The target was a bacterial protein-tyrosine-phosphatase.

Target sequence: MKKILFVCLGNICRSPTADGVLRKLIVDAGLEKRFLVDSAGTGDWHIGRAPDPRTIKFAAKRGYDLSVLRARLVTQDDFDEFDYILAMDKSNLANLQKMKPAHFTGHLGLFMDFAPHLEYREVPDPYHGDAEDFERVLDLVEETAQHFLKKIV

Starting minibinder sequence: MPKPVRRRSAGGSTVEVYVVRLDGERRRIVAYTRPDRPRPYRIALADPRGVVLVSYGIFETREEQLRLLERFLEEAEEVLEEEEPPY

Here is the predicted structure of the unmutated complex.
Amino acid sequence: MKKILFVCLGNICRSPTADGVLRKLIVDAGLEKRFLVDSAGTGDWHIGRAPDPRTIKFAAKRGYDLSVLRARLVTQDDFDEFDYILAMDKSNLANLQKMKPAHFTGHLGLFMDFAPHLEYREVPDPYHGDAEDFERVLDLVEETAQHFLKKIV
Amino acid sequence: MPKPVRRRSAGGSTVEVYVVRLDGERRRIVAYTRPDRPRPYRIALADPRGVVLVSYGIFETREEQLRLLERFLEEAEEVLEEEEPPY
Repeated sequence: MKKILFVCLGNICRSPTADGVLRKLIVDAGLEKRFLVDSAGTGDWHIGRAPDPRTIKFAAKRGYDLSVLRARLVTQDDFDEFDYILAMDKSNLANLQKMKPAHFTGHLGLFMDFAPHLEYREVPDPYHGDAEDFERVLDLVEETAQHFLKKIV
Repeated sequence: MPKPVRRRSAGGSTVEVYVVRLDGERRRIVAYTRPDRPRPYRIALADPRGVVLVSYGIFETREEQLRLLERFLEEAEEVLEEEEPPY
């Protein structure tokens, strides 16, 4: 079984979206016995909270139920458990690199690296944005998750 | 024990944040829970902006969590009463 962790700052907008999107792709492909998906944040402000209401709303319009997800902090034991740790942006990645133990042999990198054909290198933070920003997150995540799953199957 | 600068409880999750000076540096000690895990009690150390640096201890009981928390608070050069903004 391969385990995938998506990481952003707050774990209320970007990484829950990636979590829910990849989770649905796995279920739709009948692969749920082969993959486990989770998400976490590098910041301590939202621990225990549901995703941003806008994140839940826009994802639900596309058939993703994020309402059951709860924000959590990335921890050292994530490096023992997860085979892929995928950062939403370069700041997330830098923070994860500082935490990474020497014994970690999995993949740590940017999520968008799995969709190099897209002009975005990072998933933009929609928190201070509008409907377009949340839709953009979903568009980028959907495309990248499809390519990611195809590559790791 | 001093009061945390932030305390929140929701859905079985709890979070307590302490701001300290430790080894000359301002740090946040985050005592929190993962109720979905068999060892739910956790402690993390974060920078002043709330970004996690390292996690300590994965504990089965609140008593174990409190023992480590008390050790950090006793070792701190200062326990601050106010939290700086996250950004």

All structures and binding effects described here were predicted by computation, and none was measured experimentally.

The first candidate changed R to V at position 28, in the binder's third strand, where the arginine formed a salt bridge with target D44 and lay against target W45. Binding was computed to be weaker, and the starting design remained the parent. The variant could not be placed reliably on the target, but valine presumably lacked both the charge and the reach to replace arginine.

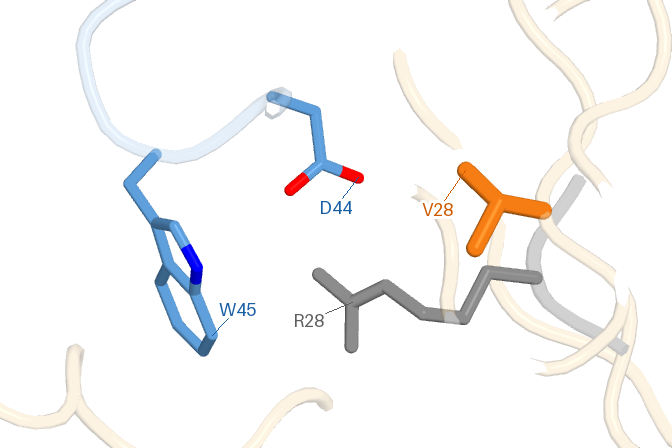
R to V at position 28 beside target D44 and W45, with the old side chain in gray, the new one in orange and target residues in blue. The close-ups each come from a single predicted structure, whose polar contacts are dashed; the text counts only contacts that most of the models share.

The next candidate combined R to E at position 6 with G to Y at position 50. Binder R6, in the first strand, touched target W45 and held D44 by a salt bridge and a hydrogen bond, while the loop residue G50 bonded to D44 backbone to backbone. Relative to the parent, predicted binding deteriorated sharply, and no dependable pose emerged. Glutamate may have repelled D44, or tyrosine may have crowded the loop, but the two effects could not be separated.

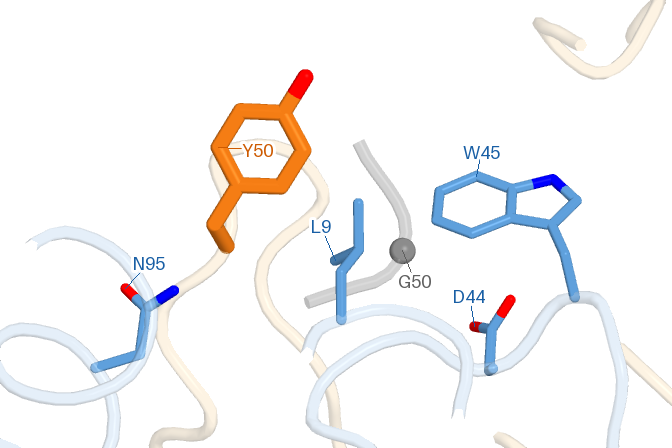
G to Y at position 50, laid onto the parent's pose, with target L9, D44, W45 and N95.

R to M at position 28 was then paired with E to D at position 83. Binder R28 engaged target D44 and W45, whereas E83, in a loop, only grazed W45. Swapped into the parent, these mutations greatly impaired modelled binding and left the pose uncertain. Methionine is long but uncharged, so loss of the salt bridge was a plausible cause, although position 83 may have contributed.

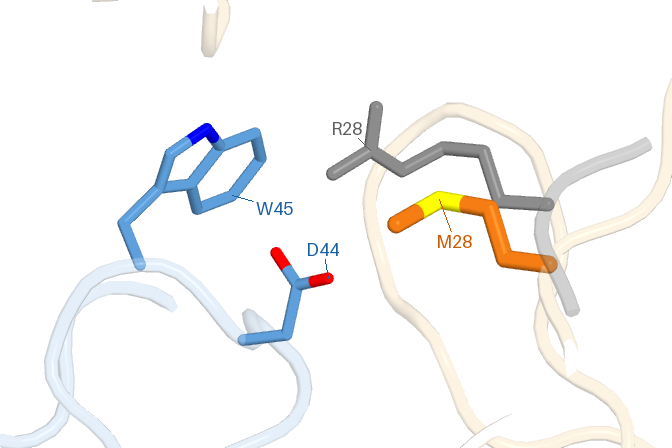
R to M at position 28, with target D44 and W45.

Another candidate changed R to Y at position 8, in the first strand. The arginine hydrogen-bonded to the backbone of target W45 and I47, but also sat near the positive charge of target R49. In the prediction, this variant looked like a far better binder, and it became the parent. Tyrosine kept the bond to I47 and rested against target I47 and R49. Nearby, binder A10 met target R49, and binder G11 gained a backbone hydrogen bond with target G48. A neutral ring probably relieved the repulsion and let this stretch settle closer.

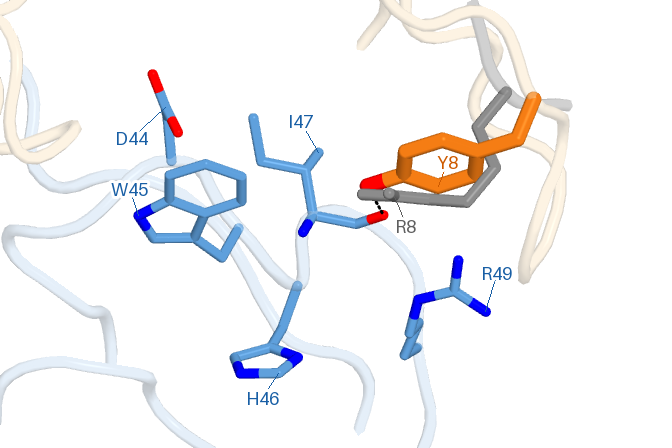
R to Y at position 8, with target D44, W45, H46, I47 and R49.

Y to F at position 32 and R to L at position 42 were made together, in the third and fourth strands. In the parent, Y32 lay against target I47 and L73, while R42 only brushed target T75 and D77. When modelled, the pair appeared to enhance binding, and both were carried forward. F32 kept the ring's contacts, both new side chains touched target T75, and binder V54 and S55 gained contacts along T75 and Q76. Less polar side chains may have suited this patch, though neither mutation could be credited alone.

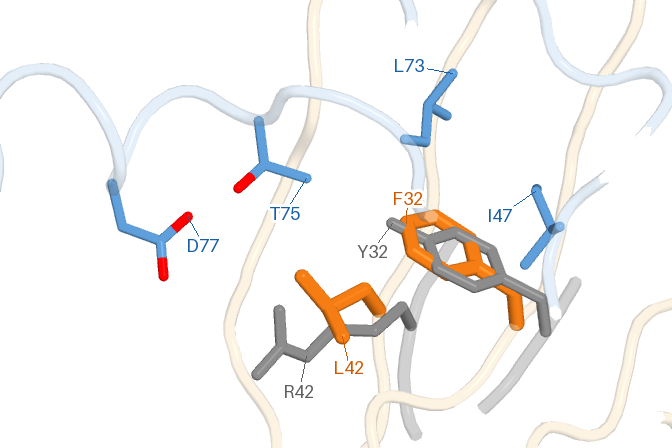
Y to F at position 32 and R to L at position 42, with target I47, L73, T75 and D77.

R to Y at position 34 altered a loop arginine that lay against target R72, despite their like charges, and formed a salt bridge with target D78. Modelled in complex with the target, the variant was seemingly a weaker binder and was set aside. Tyrosine still touched R72 and hydrogen-bonded to the backbone of target L73, but binder V54 lost contact with target Q76. The new bond apparently did not make up for the missing salt bridge.

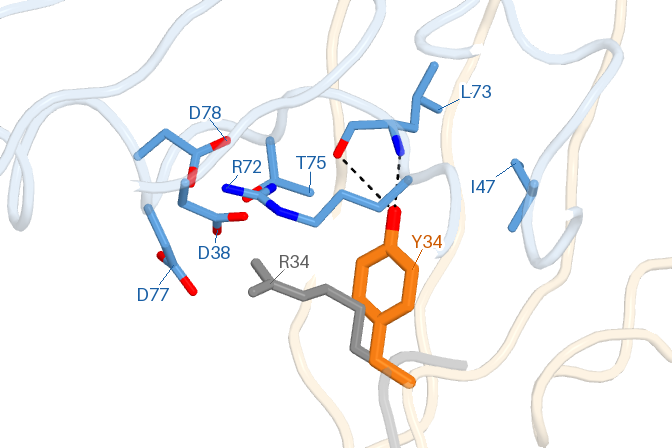
R to Y at position 34, with target D38, I47, R72, L73, T75, D77 and D78.

In the second strand, V to I at position 15 enlarged a side chain that rested on target I47. The computation gave weaker binding, so valine stayed. Isoleucine touched the same target residue, and the contacts did not explain the difference.

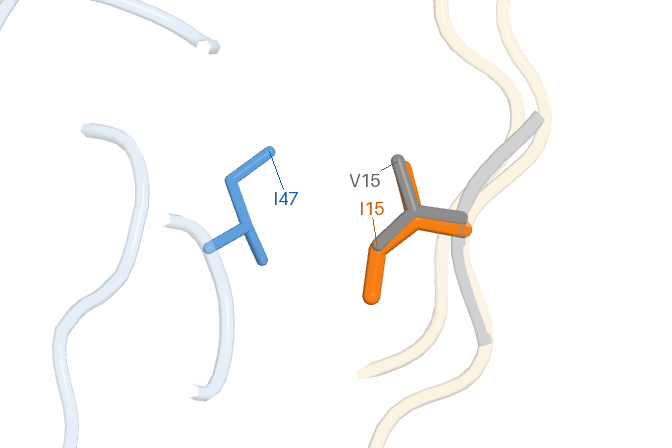
V to I at position 15, with target I47.

A to E at position 10 replaced a first-strand alanine that lay against target G48. Predicted binding remained about the same, and the parent was retained. Glutamate kept the G48 contact and added both packing and a salt bridge with target R49. Such a bridge can gain little once the charges shed water and the side chains lose freedom, which may have been the case here.

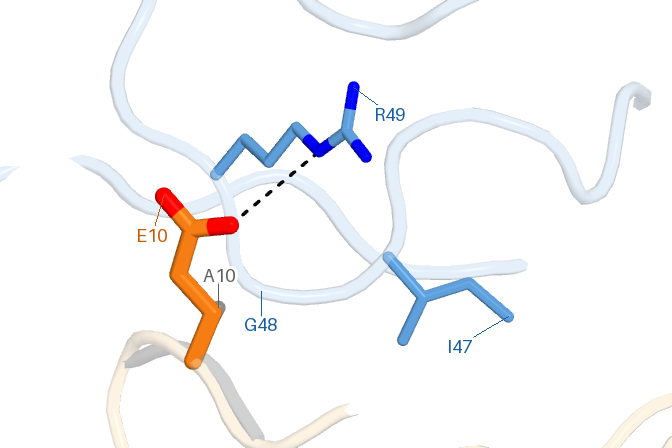
A to E at position 10, with target I47, G48 and R49.

G to K at position 50 gave a side chain to the loop residue whose backbone bonded to that of target D44. Introduced into the parent, it severely impaired predicted binding and was dropped. No reliable complex was obtained. Since both lysine and tyrosine had appeared in much poorer candidates, this loop probably depended on glycine's small size or unusual backbone freedom.

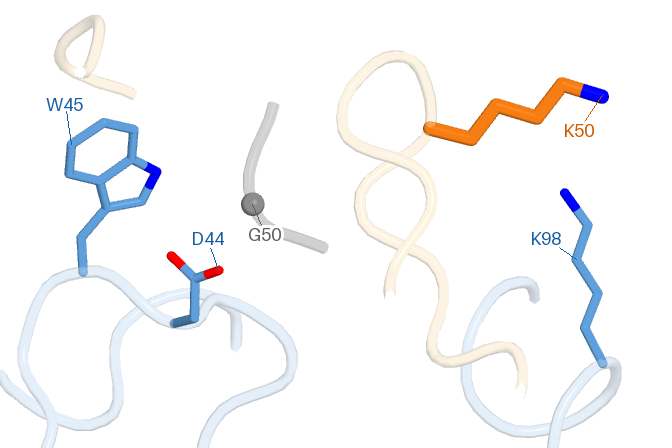
G to K at position 50, laid onto the parent's pose, with target D44, W45 and K98.

Two loop mutations followed, G to V at position 11 and P to M at position 86. Binder G11 shared a backbone hydrogen bond with target G48, and P86 leaned on target W45. In the model, this candidate looked like a worse binder than the parent and was not kept. V11 merely grazed target R70, and M86 found no consistent partner. Either lost contact could have accounted for the decline.

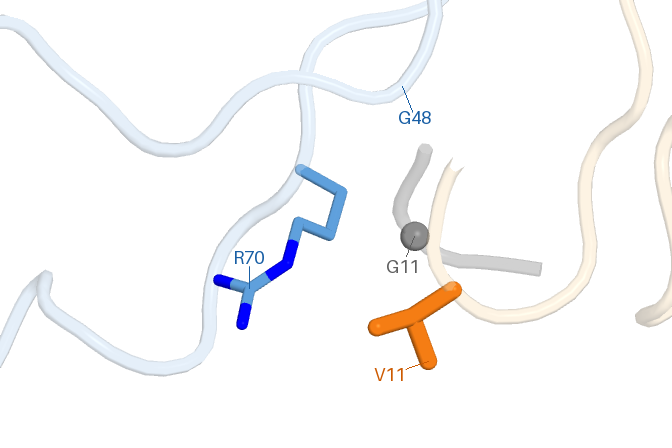
G to V at position 11, with target G48 and R70.

A to I at position 46 came with L to E at position 53, in the fourth and fifth strands. The original residues made only glancing contacts, A46 with target D44 and L53 with target Q76 and M99. The modelled pair appeared to impair binding greatly, and neither was adopted. I46 pressed against D44, while E53 scarcely reached M99. Binder V51 gained contact with target T42, but binder R49 lost its backbone hydrogen bond to target W45. Added bulk may have shifted the loop, or a charge may have been poorly tolerated in place of leucine.

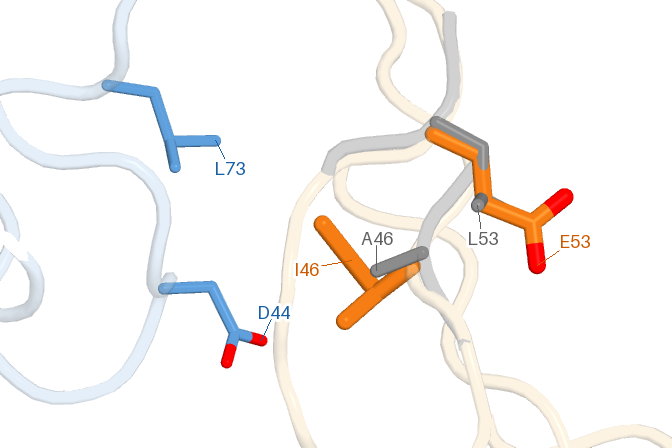
A to I at position 46 and L to E at position 53, with target D44 and L73.

V to L at position 52 lengthened a loop residue that nestled among target T42, L73 and M99 and bonded to T42 backbone to backbone. In the modelled complex, the variant was seemingly a weaker binder, so valine was kept. Leucine preserved the hydrogen bond but exchanged target L73 for V74, and binder V51, V54 and S55 lost contacts with target N95 and Q76. The longer side chain probably displaced its neighbours.

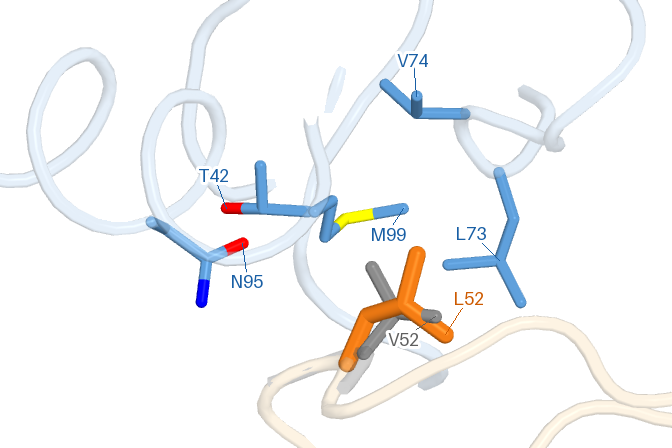
V to L at position 52, with target T42, L73, V74, N95 and M99.

R to E at position 34 reversed the charge of the loop residue that lay beside target R72 and paired with target D78. Computed binding was weaker, and the parent stood. Although glutamate might have been expected to attract R72, it hardly touched that residue or target L73. Like tyrosine, it gave up the D78 salt bridge, suggesting that this attraction outweighed the nearby repulsion.

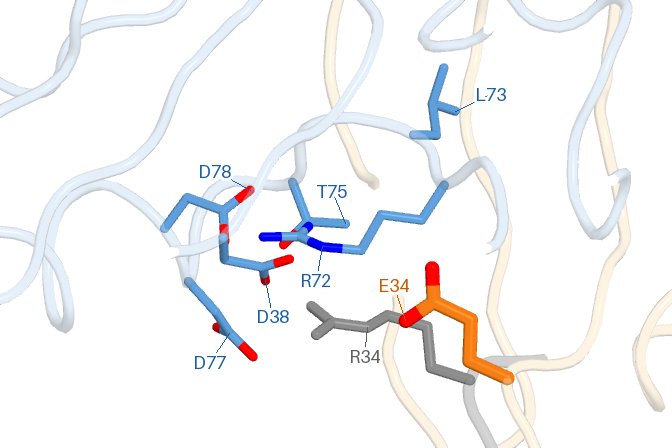
R to E at position 34, with target D38, R72, L73, T75, D77 and D78.

R to F at position 28 put an aromatic ring in place of the arginine that engaged target D44 and W45. Relative to the parent, predicted binding deteriorated steeply, and arginine was retained. The variant had no trustworthy pose. Branched, flexible and aromatic replacements had all appeared in poorer candidates, which pointed to positive charge as the property needed here.

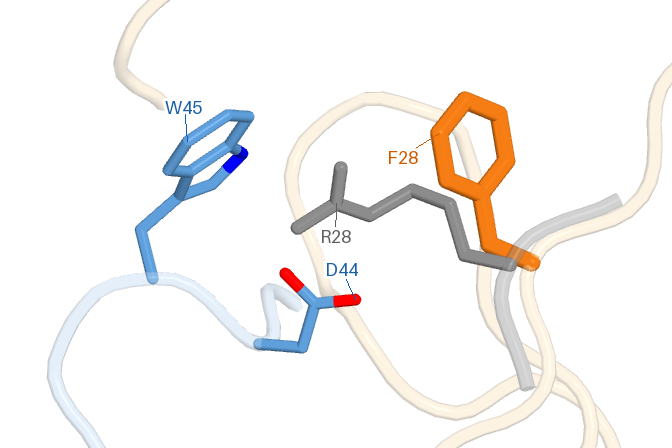
R to F at position 28, laid onto the parent's pose, with target D44 and W45.

Y to W at position 87 enlarged the binder's C-terminal residue, which touched target L9. Swapped into the parent, it did not appreciably alter predicted binding and was not carried forward. Tryptophan made no persistent contact with the target, so the L9 contact had probably contributed little.

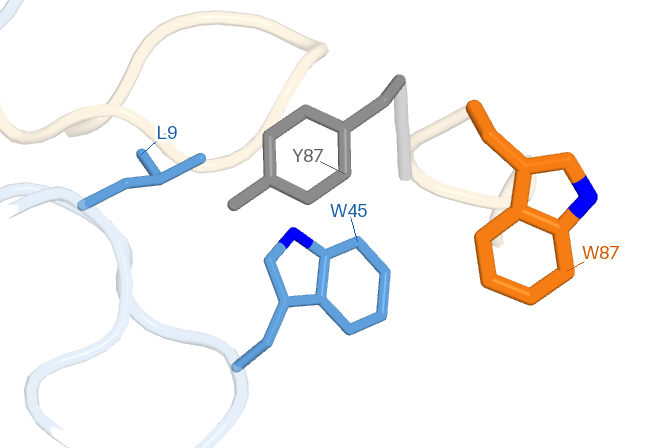
Y to W at position 87, with target L9 and W45.

V to P at position 52 was combined with Y to F at position 87. Binder V52 bonded to the backbone of target T42 and touched T42, L73 and M99, while binder Y87 met target L9. This candidate looked like a far worse binder in the prediction and was discarded. Its placement was uncertain, but proline lacks an amide hydrogen and restricts the backbone, so it may have disrupted the pairing with T42. The tolerance of position 87 for tryptophan supported this reading without proving it.

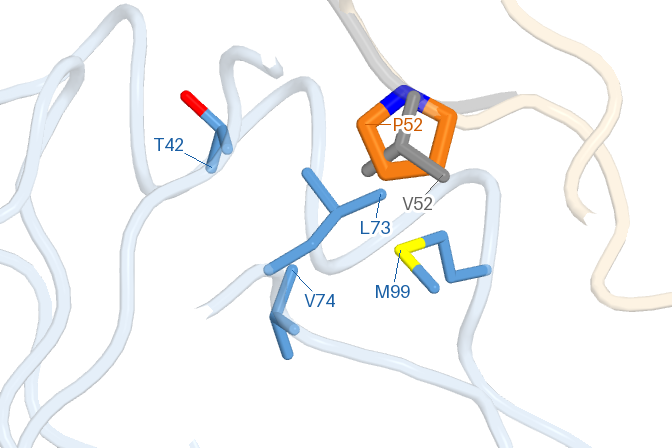
V to P at position 52, with target T42, L73, V74 and M99.

I to P at position 58 changed a loop residue that rested against target D77. When modelled, the mutation appeared to enhance binding, and this candidate became the parent. Proline also rested against D77, so the contacts offered no explanation. Its ring may have held the loop in a shape suited to the target.

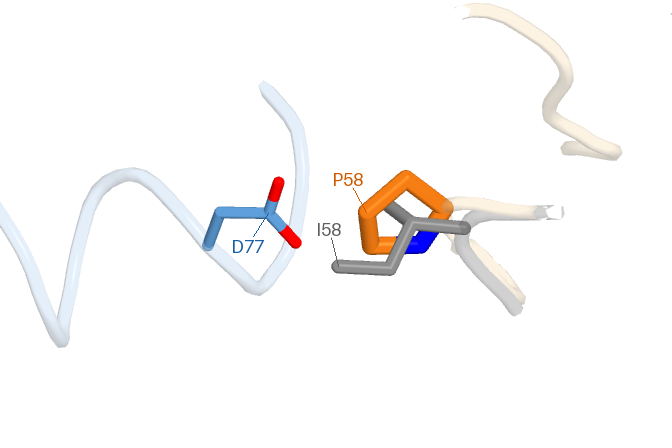
I to P at position 58, with target D77.

The best design overall carried R to Y at position 8, Y to F at position 32, R to L at position 42 and I to P at position 58. It was predicted to bind far better than the starting design, and its interface was modelled with confidence.

Final sequence: MPKPVRRYSAGGSTVEVYVVRLDGERRRIVAFTRPDRPRPYLIALADPRGVVLVSYGPFETREEQLRLLERFLEEAEEVLEEEEPPY

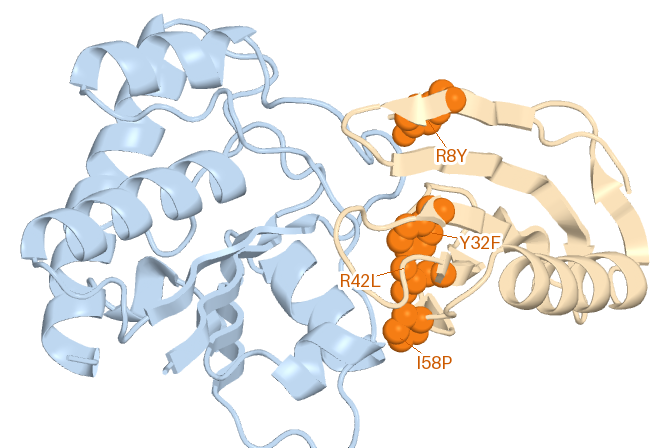
The whole final complex, with the target in pale blue, the binder in pale orange and side chains that differ from the start as orange spheres.

Taken together, the predictions favored a binder anchored around target D44 and W45, with arginine at position 28 for the salt bridge and glycine at 50 for close backbone pairing. Valine was preferred to larger aliphatic side chains both at 52, against target T42, L73 and M99, and at 15, against target I47. Near target R49, a neutral ring able to hydrogen-bond suited position 8. Phenylalanine at 32 and leucine at 42 were favored as a pair near target T75, as was proline at 58 beside target D77. Arginine was preferred at 34, although its salt bridge with target D78 was absent from the final model, leaving the reason uncertain.

The predictions argued against removing the charge at binder position 28, placing a large side chain at 50, or disturbing the loop around 52. They also gave no reason to add contacts for their own sake, since a new salt bridge at position 10 and a new hydrogen bond at position 34 both failed to improve the design.